# Reading an antibody interface on an NHLP leader peptide family target

A lone phenylalanine, at the end of a helix, was the only aromatic residue in a site otherwise rich in charged side chains. The site belonged to an NHLP leader peptide family natural product from Paenibacillus, and the binder was an antibody Fv.

Target sequence: MITVPSDRENELREQVIEKAWADSAFRLHLLTDPKAAILKEFGIDIPAEFNLKVLEETDDTFYLVLPKKPDDKDSLTSQVCVPRW

Starting Fv: VH: EVQLQESGPSLVKPSQTLSLTCSVTGDSVTFFKSSWIRKFPGNKLEYMGYIMFNGDTYYHPSLKSRISITRDTSKNQYYLQLNSVTTEDTATYYCARDNLYYWGQGTSVTVSS VL: DIVLTQSPATLSVTPGDSVSLSCRASQSISKNLHWYQQKSHESPRLLIKYATLRASGIPSRFSGSGSGTDFTLSINSVETEDFGMYFCQQNYDSPYTFGGGTKLEIK

Folding the sequences together gives this model.
């Protein structure tokens, strides 16, 4: 499986994280309603068919993110790349 | 890579409308906020306003009665109109995107008879 | 409007000197303060994001500090290509505003 994030999606992700570190009101909004926070701050509409979860790591908690396993039937002709935010 | 290029007249007469174009490559004009900034003689910078993905605009209060920012998504361009210009509008005009991460080259506009 | 006051207005230095440029906000803006460099006949170039984060491709001799109302851009060992105008800019609240600039010039 190949994950190929676009440079623009990576740049948006970086800007969201940097703003969250710099601005506690934005960070709170992002954790509670991430699509609305991103829309308000950056003017970016994340399509309704996608769900966005924002997780904040702590000193003793980190996350291993498992991508969706390719289906063997899908692997016959395609694979699914999930946008990274 | 995101690239921005301003175009338009370098000389405008007082009371006329200043019209500028920003051509965007490497990104959709609807993906981020698309902004206009100007720099006056004497190095003062002013954030003039922006347009969002849905067409909503924000304008600096001092310009609100004279400014319009629009876009054409099919050409991947956005535009500045500034009505009823005076010599005080003489400046270098920049387009910028991503909360001012990417800037155009700038275009010098003189308002003079 | 949030007023950003930069000082000094002009800073004359010799290459190799280390300098600090000040930006003060009329109210707290958290870390929503960004630094730009503009050389003659060029567009502004982003140096520092969110008070402390260097933008991509910016040399490590540039660093930023501060939070709230007082912010500093530091240039360790100024090089000849560093001369020009430096502006701070806030995106905490509308209208977004710029400081009046500091001119860094050769002594």
């Amino acid at each position: 499986m190949i994950t190929v994030p676009s440079d623009r999606e990576n740049e948006l992700r970086e800007q969201v994280i940097e703003k969250a570190w710099a601005d506690s009101a934005f960070r709170l909004h992002l954790l509670t309603d991430p699509k609305a926070a991103i829309l308000k701050e950056f003017g970016i509409d994340i399509p309704a068919e996608f769900n966005l979860k924002v997780l904040e790591e702590t000193d003793d908690t980190f996350y291993l993110v498992l991508p969706k396993k390719p289906d063997d039937k899908d692997s016959l002709t395609s694979q699914v790349c999930v946008p990274r935010w | 890579e995101v690239q921005l290029q301003e175009s338009g007249p370098s000389l405008v007469k007082p009371s006329q409308t200043l019209s500028l174009t920003c051509s965007v490559t490497g990104d959709s004009v609807t993906f981020f906020k698309s902004s206009w900034i100007r720099k006056f003689p004497g190095n003062k910078l002013e954030y003039m306003g922006y347009i969002m993905f849905n067409g909503d605009t924000y304008y600096h209060p001092s310009l609100k009665s004279r400014i319009s920012i629009t876009r054409d998504t099919s050409k991947n361009q956005y535009y500045l109109q500034l009505n009823s210009v005076t010599t005080e509008d003489t400046a270098t005009y920049y387009c910028a995107r991503d909360n001012l991460y990417y800037w155009g080259q700038g275009t010098s506009v003189t308002v003079s008879s | 409007d949030i007023v950003l006051t930069q000082s000094p207005a002009t800073l004359s230095v010799t290459p190799g000197d280390s300098v600090s440029l000040s930006c003060r906000a009329s109210q707290s803006i958290s870390k929503n303060l960004h630094w730009y460099q503009q050389k003659s006949h060029e567009s502004p170039r982003l140096l520092i994001k969110y008070a402390t984060l260097r933008a991509s491709g910016i040399p490590s001799r540039f660093s930023g500090s501060g939070s709230g109302t007082d912010f500093t851009l530091s240039i360790n060992s100024v090089e000849t290509e560093d001369f020009g105008m430096y502006f701070c800019q806030q995106n905490y609240d509308s209208p977004y505003t710029f400081g009046g600039g500091t001119k860094l010039e050769i002594k």

Every structure and outcome here was computed, and none was measured. Numbering runs sequentially along each chain. H: and L: mark the antibody's heavy and light chains, and unprefixed residues are the target's. Each round tested one substitution on the incumbent, the best design up to that point.

## CDR-H2 and CDR-L3

Round 1 made H:p.Phe53Pro in CDR-H2. The starting design could not be placed reliably on the target, so the phenylalanine's contacts were unknown. Swapping in proline gave a stronger predicted binder, which became the incumbent. H:Pro53 lay against Phe42, Gly43 and Ile44. Proline restricts the backbone, and it may have held the loop in a shape that suited this nonpolar turn.

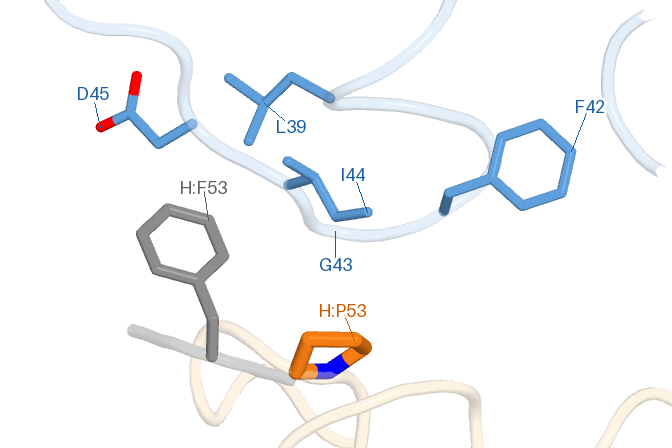
H:p.Phe53Pro near Phe42, Gly43 and Ile44, with the old side chain gray, the new one orange and target residues blue. Each close-up shows one of several predicted models, with close polar atoms joined by dashes; the description keeps to bonds found in a majority of the models.

Round 2 made L:p.Tyr92Lys in CDR-L3, where the tyrosine only grazed Asp23. Given lysine, the Fv was expected to bind better, and the substitution was carried forward. L:Lys92 formed a salt bridge with Asp23, the likely source of the gain. A close approach between the positive charges of H:Arg97 and Arg8 also disappeared, which may have helped.

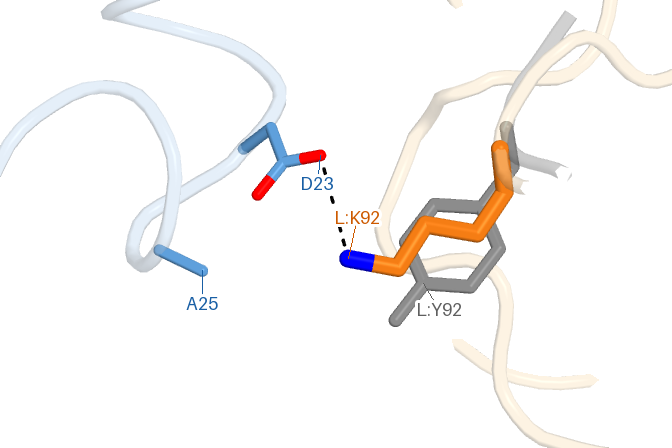
L:p.Tyr92Lys beside Asp23 and Ala25.

Round 3 made H:p.Met52Leu in CDR-H2, where methionine rested on Phe42 and Gly43. In silico, affinity fell, so the incumbent stood. Leucine touched the same residues, leaving the loss unexplained by contacts alone. Perhaps its branched side chain followed the surface less closely than flexible methionine.

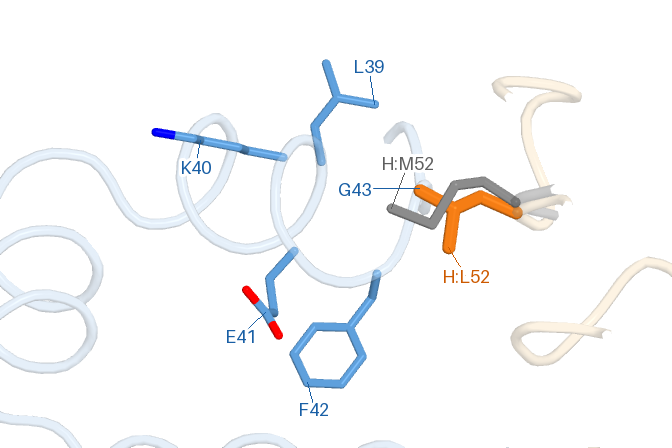
H:p.Met52Leu beside Phe42 and Gly43.

## The light chain along Glu18 to Asp23

Round 4 made L:p.Asn32Lys in CDR-L1, replacing an amide that hydrogen-bonded to Lys19 and Asp23. The swap left a far weaker predicted binder and was discarded. The variant had no dependable placement on the target. Asparagine can both donate and accept hydrogen bonds, whereas lysine only donates and would probably have brought a positive charge near Lys19.

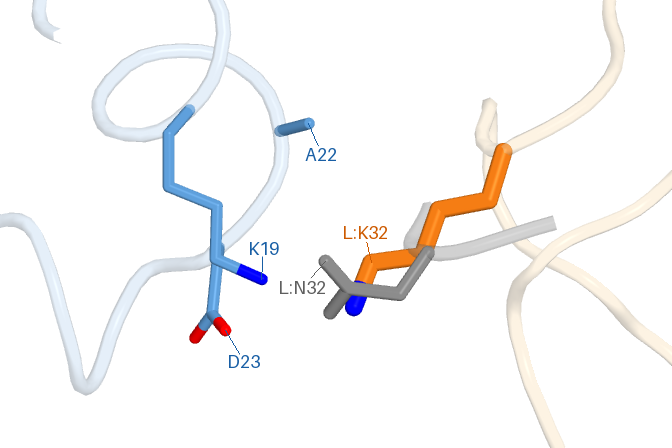
L:p.Asn32Lys with Lys19, Ala22 and Asp23.

Round 5 made L:p.Tyr50Leu in CDR-L2, where the ring lay across Glu18, Lys19 and Ala22. With leucine, the Fv was predicted to bind far worse, and tyrosine stayed. Leucine reached the same residues, but L:Lys31 lost its backbone hydrogen bond with Ala22, and L:Lys49 no longer rested on Glu18. The broad ring may have seated its neighbors against the helix.

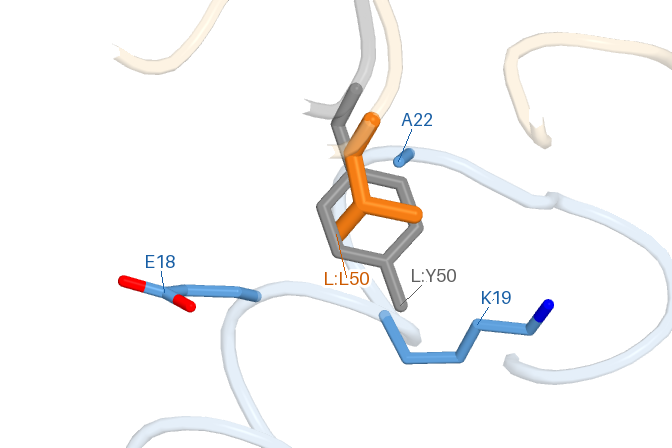
L:p.Tyr50Leu with Glu18, Lys19 and Ala22.

## CDR-H1 and CDR-H2

Round 6 made H:p.Phe32Tyr in CDR-H1, where phenylalanine touched Glu11 and Gln15. Computed affinity dropped, and the incumbent remained. Tyrosine leaned on Arg8 and hydrogen-bonded to its backbone and to Glu11. However, H:Phe31 lost Val4, and H:Asn99 lost its hydrogen bond to Gln15. Accommodating the hydroxyl apparently cost more than its new bonds returned.

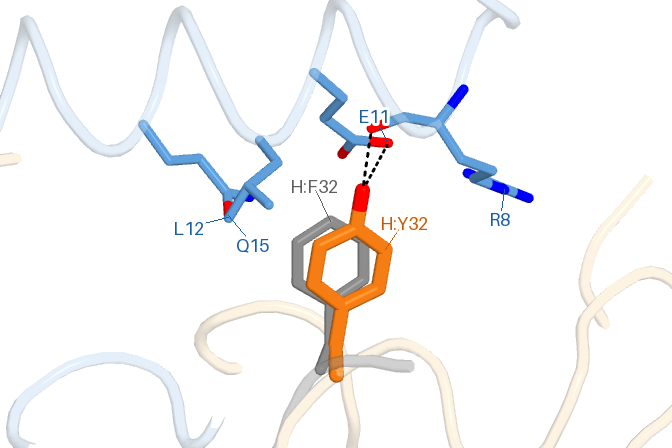
H:p.Phe32Tyr among Arg8, Glu11, Leu12 and Gln15.

Round 7 made H:p.Met52Asp, at the methionine covering Phe42 and Gly43. Swapping in aspartate produced a much weaker modelled binder, which was dropped. Only a faint contact with Gly43 remained. A short, charged side chain was probably unable to replace the nonpolar contact with Phe42.

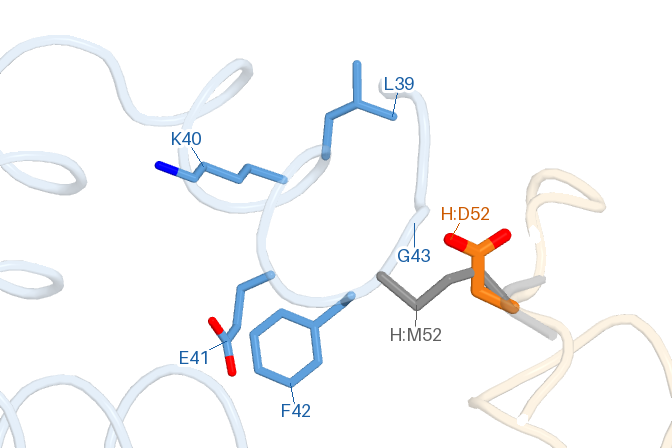
H:p.Met52Asp beside Phe42 and Gly43.

Round 8 made H:p.Met52Trp, again over Phe42 and Gly43. Given tryptophan, the Fv was expected to bind far worse, so methionine was kept. No trustworthy complex emerged, and the indole may have been too bulky. Together with leucine and aspartate, this suggested that the position needed a slender, flexible shape as well as hydrophobicity.

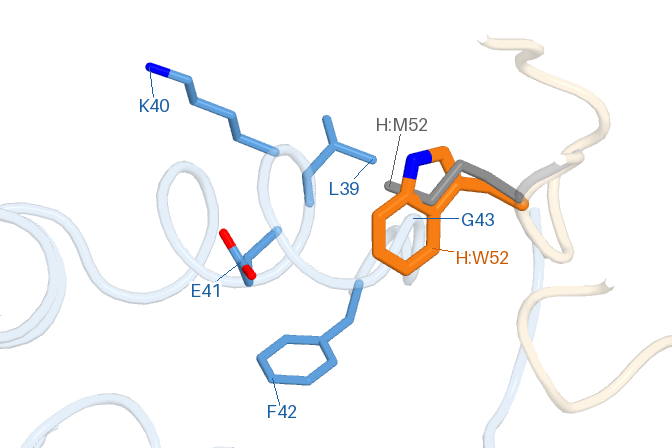
H:p.Met52Trp laid onto the earlier design's pose, beside Phe42 and Gly43.

Round 9 made H:p.Phe31Tyr in CDR-H1, where the ring contacted Val4, Arg8 and Leu12. In silico, affinity was essentially unchanged, and the incumbent stood. Tyrosine kept only Arg8, suggesting that the other contacts made from this position contributed little.

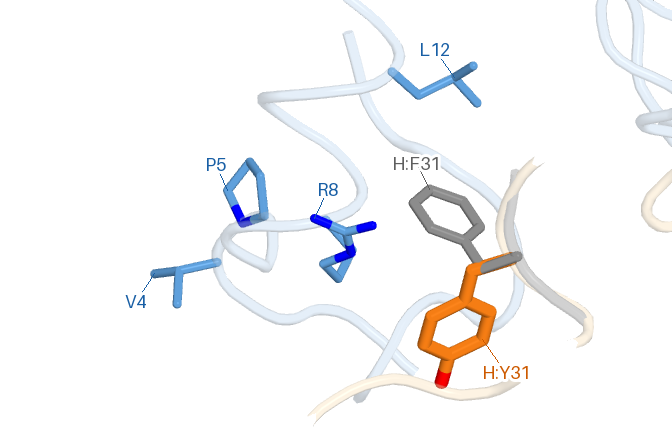
H:p.Phe31Tyr with Val4, Pro5, Arg8 and Leu12.

## CDR-L1, CDR-L2 and the neighboring heavy-chain loop

Round 10 made L:p.Tyr50Asp, removing the ring from Glu18, Lys19 and Ala22. The resulting Fv was a far weaker predicted binder and was set aside. It could not be positioned with confidence. Like leucine, aspartate lacked the ring's breadth, and its charge may also have been repelled by Glu18.

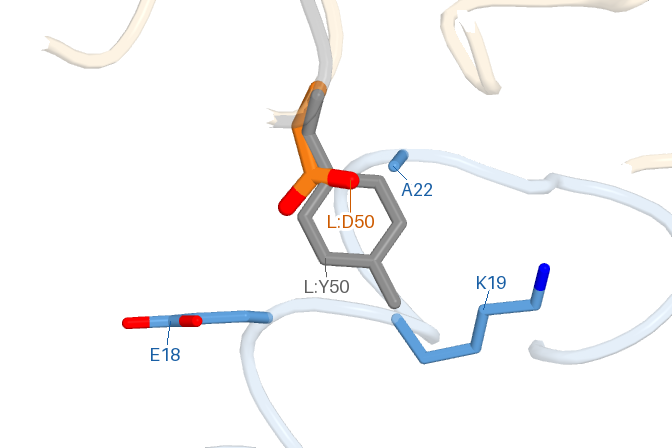
L:p.Tyr50Asp with Glu18, Lys19 and Ala22.

Round 11 made L:p.Ser30Glu in CDR-L1, where serine just brushed Ala22 and Asp23. With glutamate, the Fv was predicted to bind better, and it became the incumbent. L:Glu30 lay along Asp23 and Ser24, hydrogen-bonding to both the backbone and side chain of Ser24, while L:Asn32 settled against Asp23. These gains seemingly outweighed placing a negative charge near Asp23.

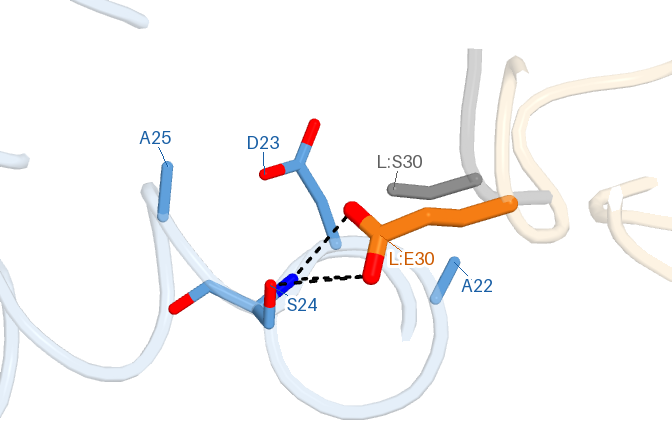
L:p.Ser30Glu with Ala22, Asp23, Ser24 and Ala25.

Round 12 made H:p.Phe31Leu, at a ring that by then touched Val4, Pro5 and Arg8. Computed affinity stayed about level, and phenylalanine was retained. Leucine preserved those contacts. As tyrosine had also been tolerated, the position seemed to accept various sizeable, uncharged side chains.

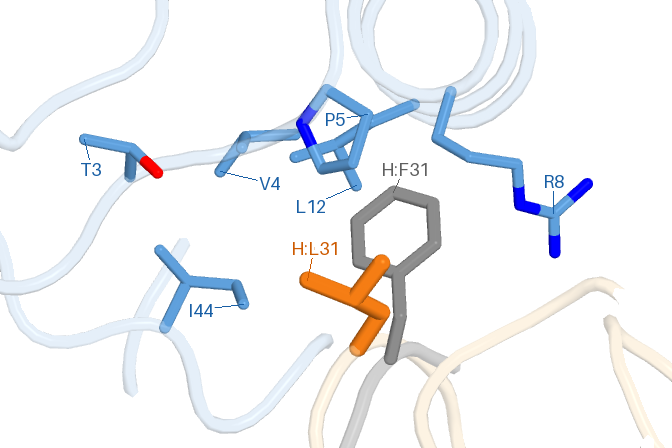
H:p.Phe31Leu with Val4, Pro5 and Arg8.

Round 13 made L:p.Tyr50Glu, at the ring spanning Glu18, Lys19 and Ala22. Swapping in glutamate weakened predicted binding, so the incumbent held. Glutamate still touched Ala22, but it gave up Lys19 and set its charge near Glu18. Since neutral leucine had also lowered predicted affinity, repulsion was unlikely to be the whole story, and the missing ring was the common factor.

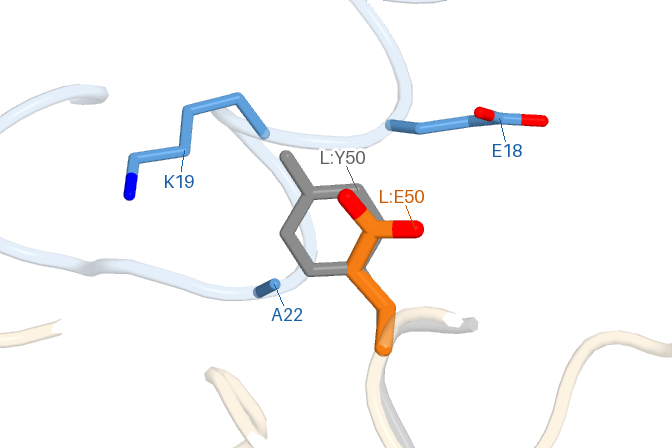
L:p.Tyr50Glu with Glu18, Lys19 and Ala22.

Round 14 made L:p.Lys31Phe in CDR-L1, where lysine rested on Ala22 and shared a backbone-to-backbone hydrogen bond with it. Given phenylalanine, the Fv was expected to bind no differently, and lysine stayed. Both interactions survived, although L:Asn32 no longer pressed against Asp23. A main-chain bond can be made by very different residues, which probably explained the tolerance.

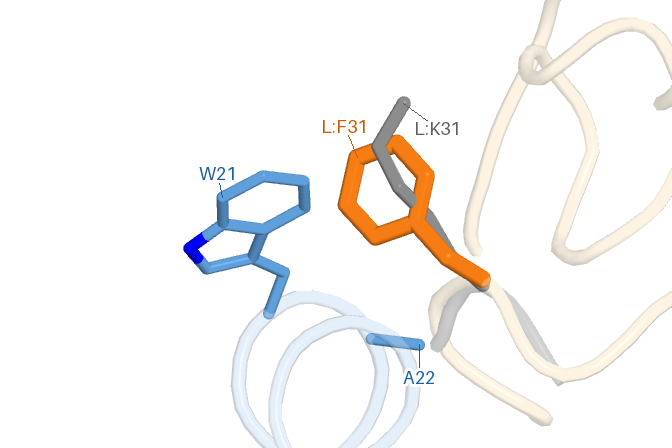
L:p.Lys31Phe beside Trp21 and Ala22.

## CDR-H3 and CDR-H2

Round 15 made H:p.Tyr102Phe in CDR-H3, where tyrosine had only a glancing contact with Arg8. In silico, affinity hardly moved, and the substitution was not kept. Phenylalanine made no consistent contact with the target, so the hydroxyl had presumably contributed little.

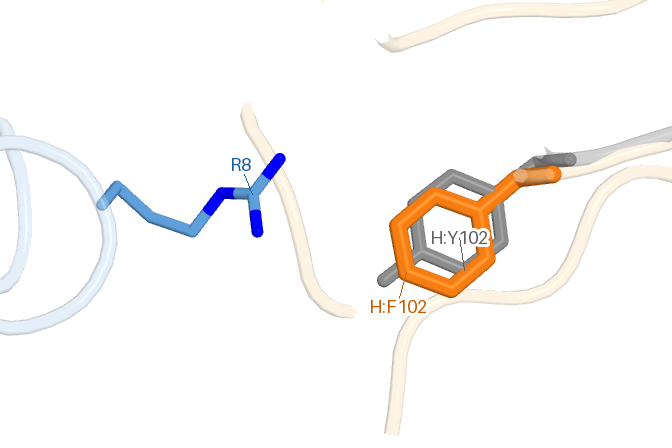
H:p.Tyr102Phe near Arg8.

Round 16 made H:p.Asn54His in CDR-H2, where asparagine lay against Gly43 and hydrogen-bonded to it backbone to backbone. The swap left predicted binding much like the incumbent's, and asparagine remained. Histidine kept both interactions and also reached Leu39, with no evident benefit. Here too, the main chain seemed to matter more than the side chain.

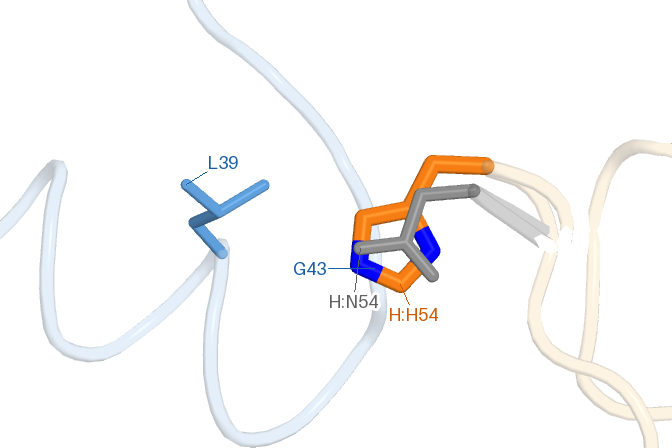
H:p.Asn54His beside Leu39 and Gly43.

## The whole interface

The best design carried H:p.Phe53Pro, L:p.Tyr92Lys and L:p.Ser30Glu. It was predicted to bind far better than the starting Fv, with a confidently modelled interface.

Final Fv: VH: EVQLQESGPSLVKPSQTLSLTCSVTGDSVTFFKSSWIRKFPGNKLEYMGYIMPNGDTYYHPSLKSRISITRDTSKNQYYLQLNSVTTEDTATYYCARDNLYYWGQGTSVTVSS VL: DIVLTQSPATLSVTPGDSVSLSCRASQSIEKNLHWYQQKSHESPRLLIKYATLRASGIPSRFSGSGSGTDFTLSINSVETEDFGMYFCQQNKDSPYTFGGGTKLEIK

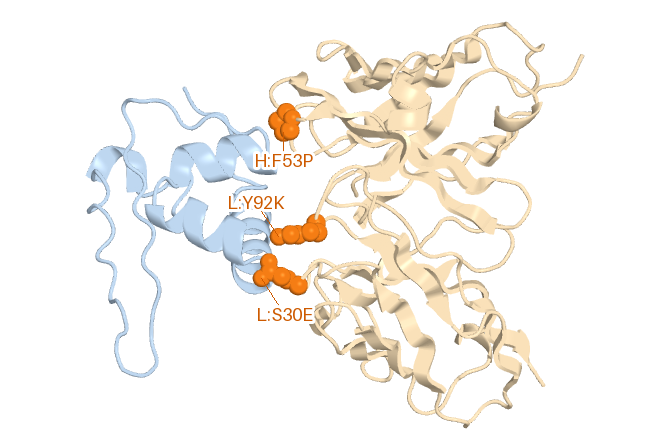
The final complex, with the target pale blue, the binder pale orange and side chains that differ from the start as orange spheres.

At the turn from Phe42 to Ile44, the predictions favored proline at H:53 and a slender, flexible, nonpolar methionine at H:52. Around Glu11, Leu12 and Gln15, they preferred H:Phe32 without a hydroxyl. Nearby, H:Asp27 and H:Asp98 formed salt bridges with Arg8, and H:Asp98 and H:Asn99 hydrogen-bonded to Gln15, although these positions were never varied.

From Glu18 to Ser24, the predictions favored the broad ring of L:Tyr50 on the helix, the small amide of L:Asn32 between Lys19 and Asp23, a positive L:Lys92 for Asp23, and L:Glu30 reaching Ser24. The untested L:Lys49 and L:Leu53 flanked Glu18, the lysine through a salt bridge.

The substitutions tried at H:31, H:54, H:102 and L:31 made little predicted difference. What the predictions disfavored was a branched, acidic or bulky residue at H:52, tyrosine at H:32, lysine at L:32, and an aliphatic or acidic replacement for the ring at L:50.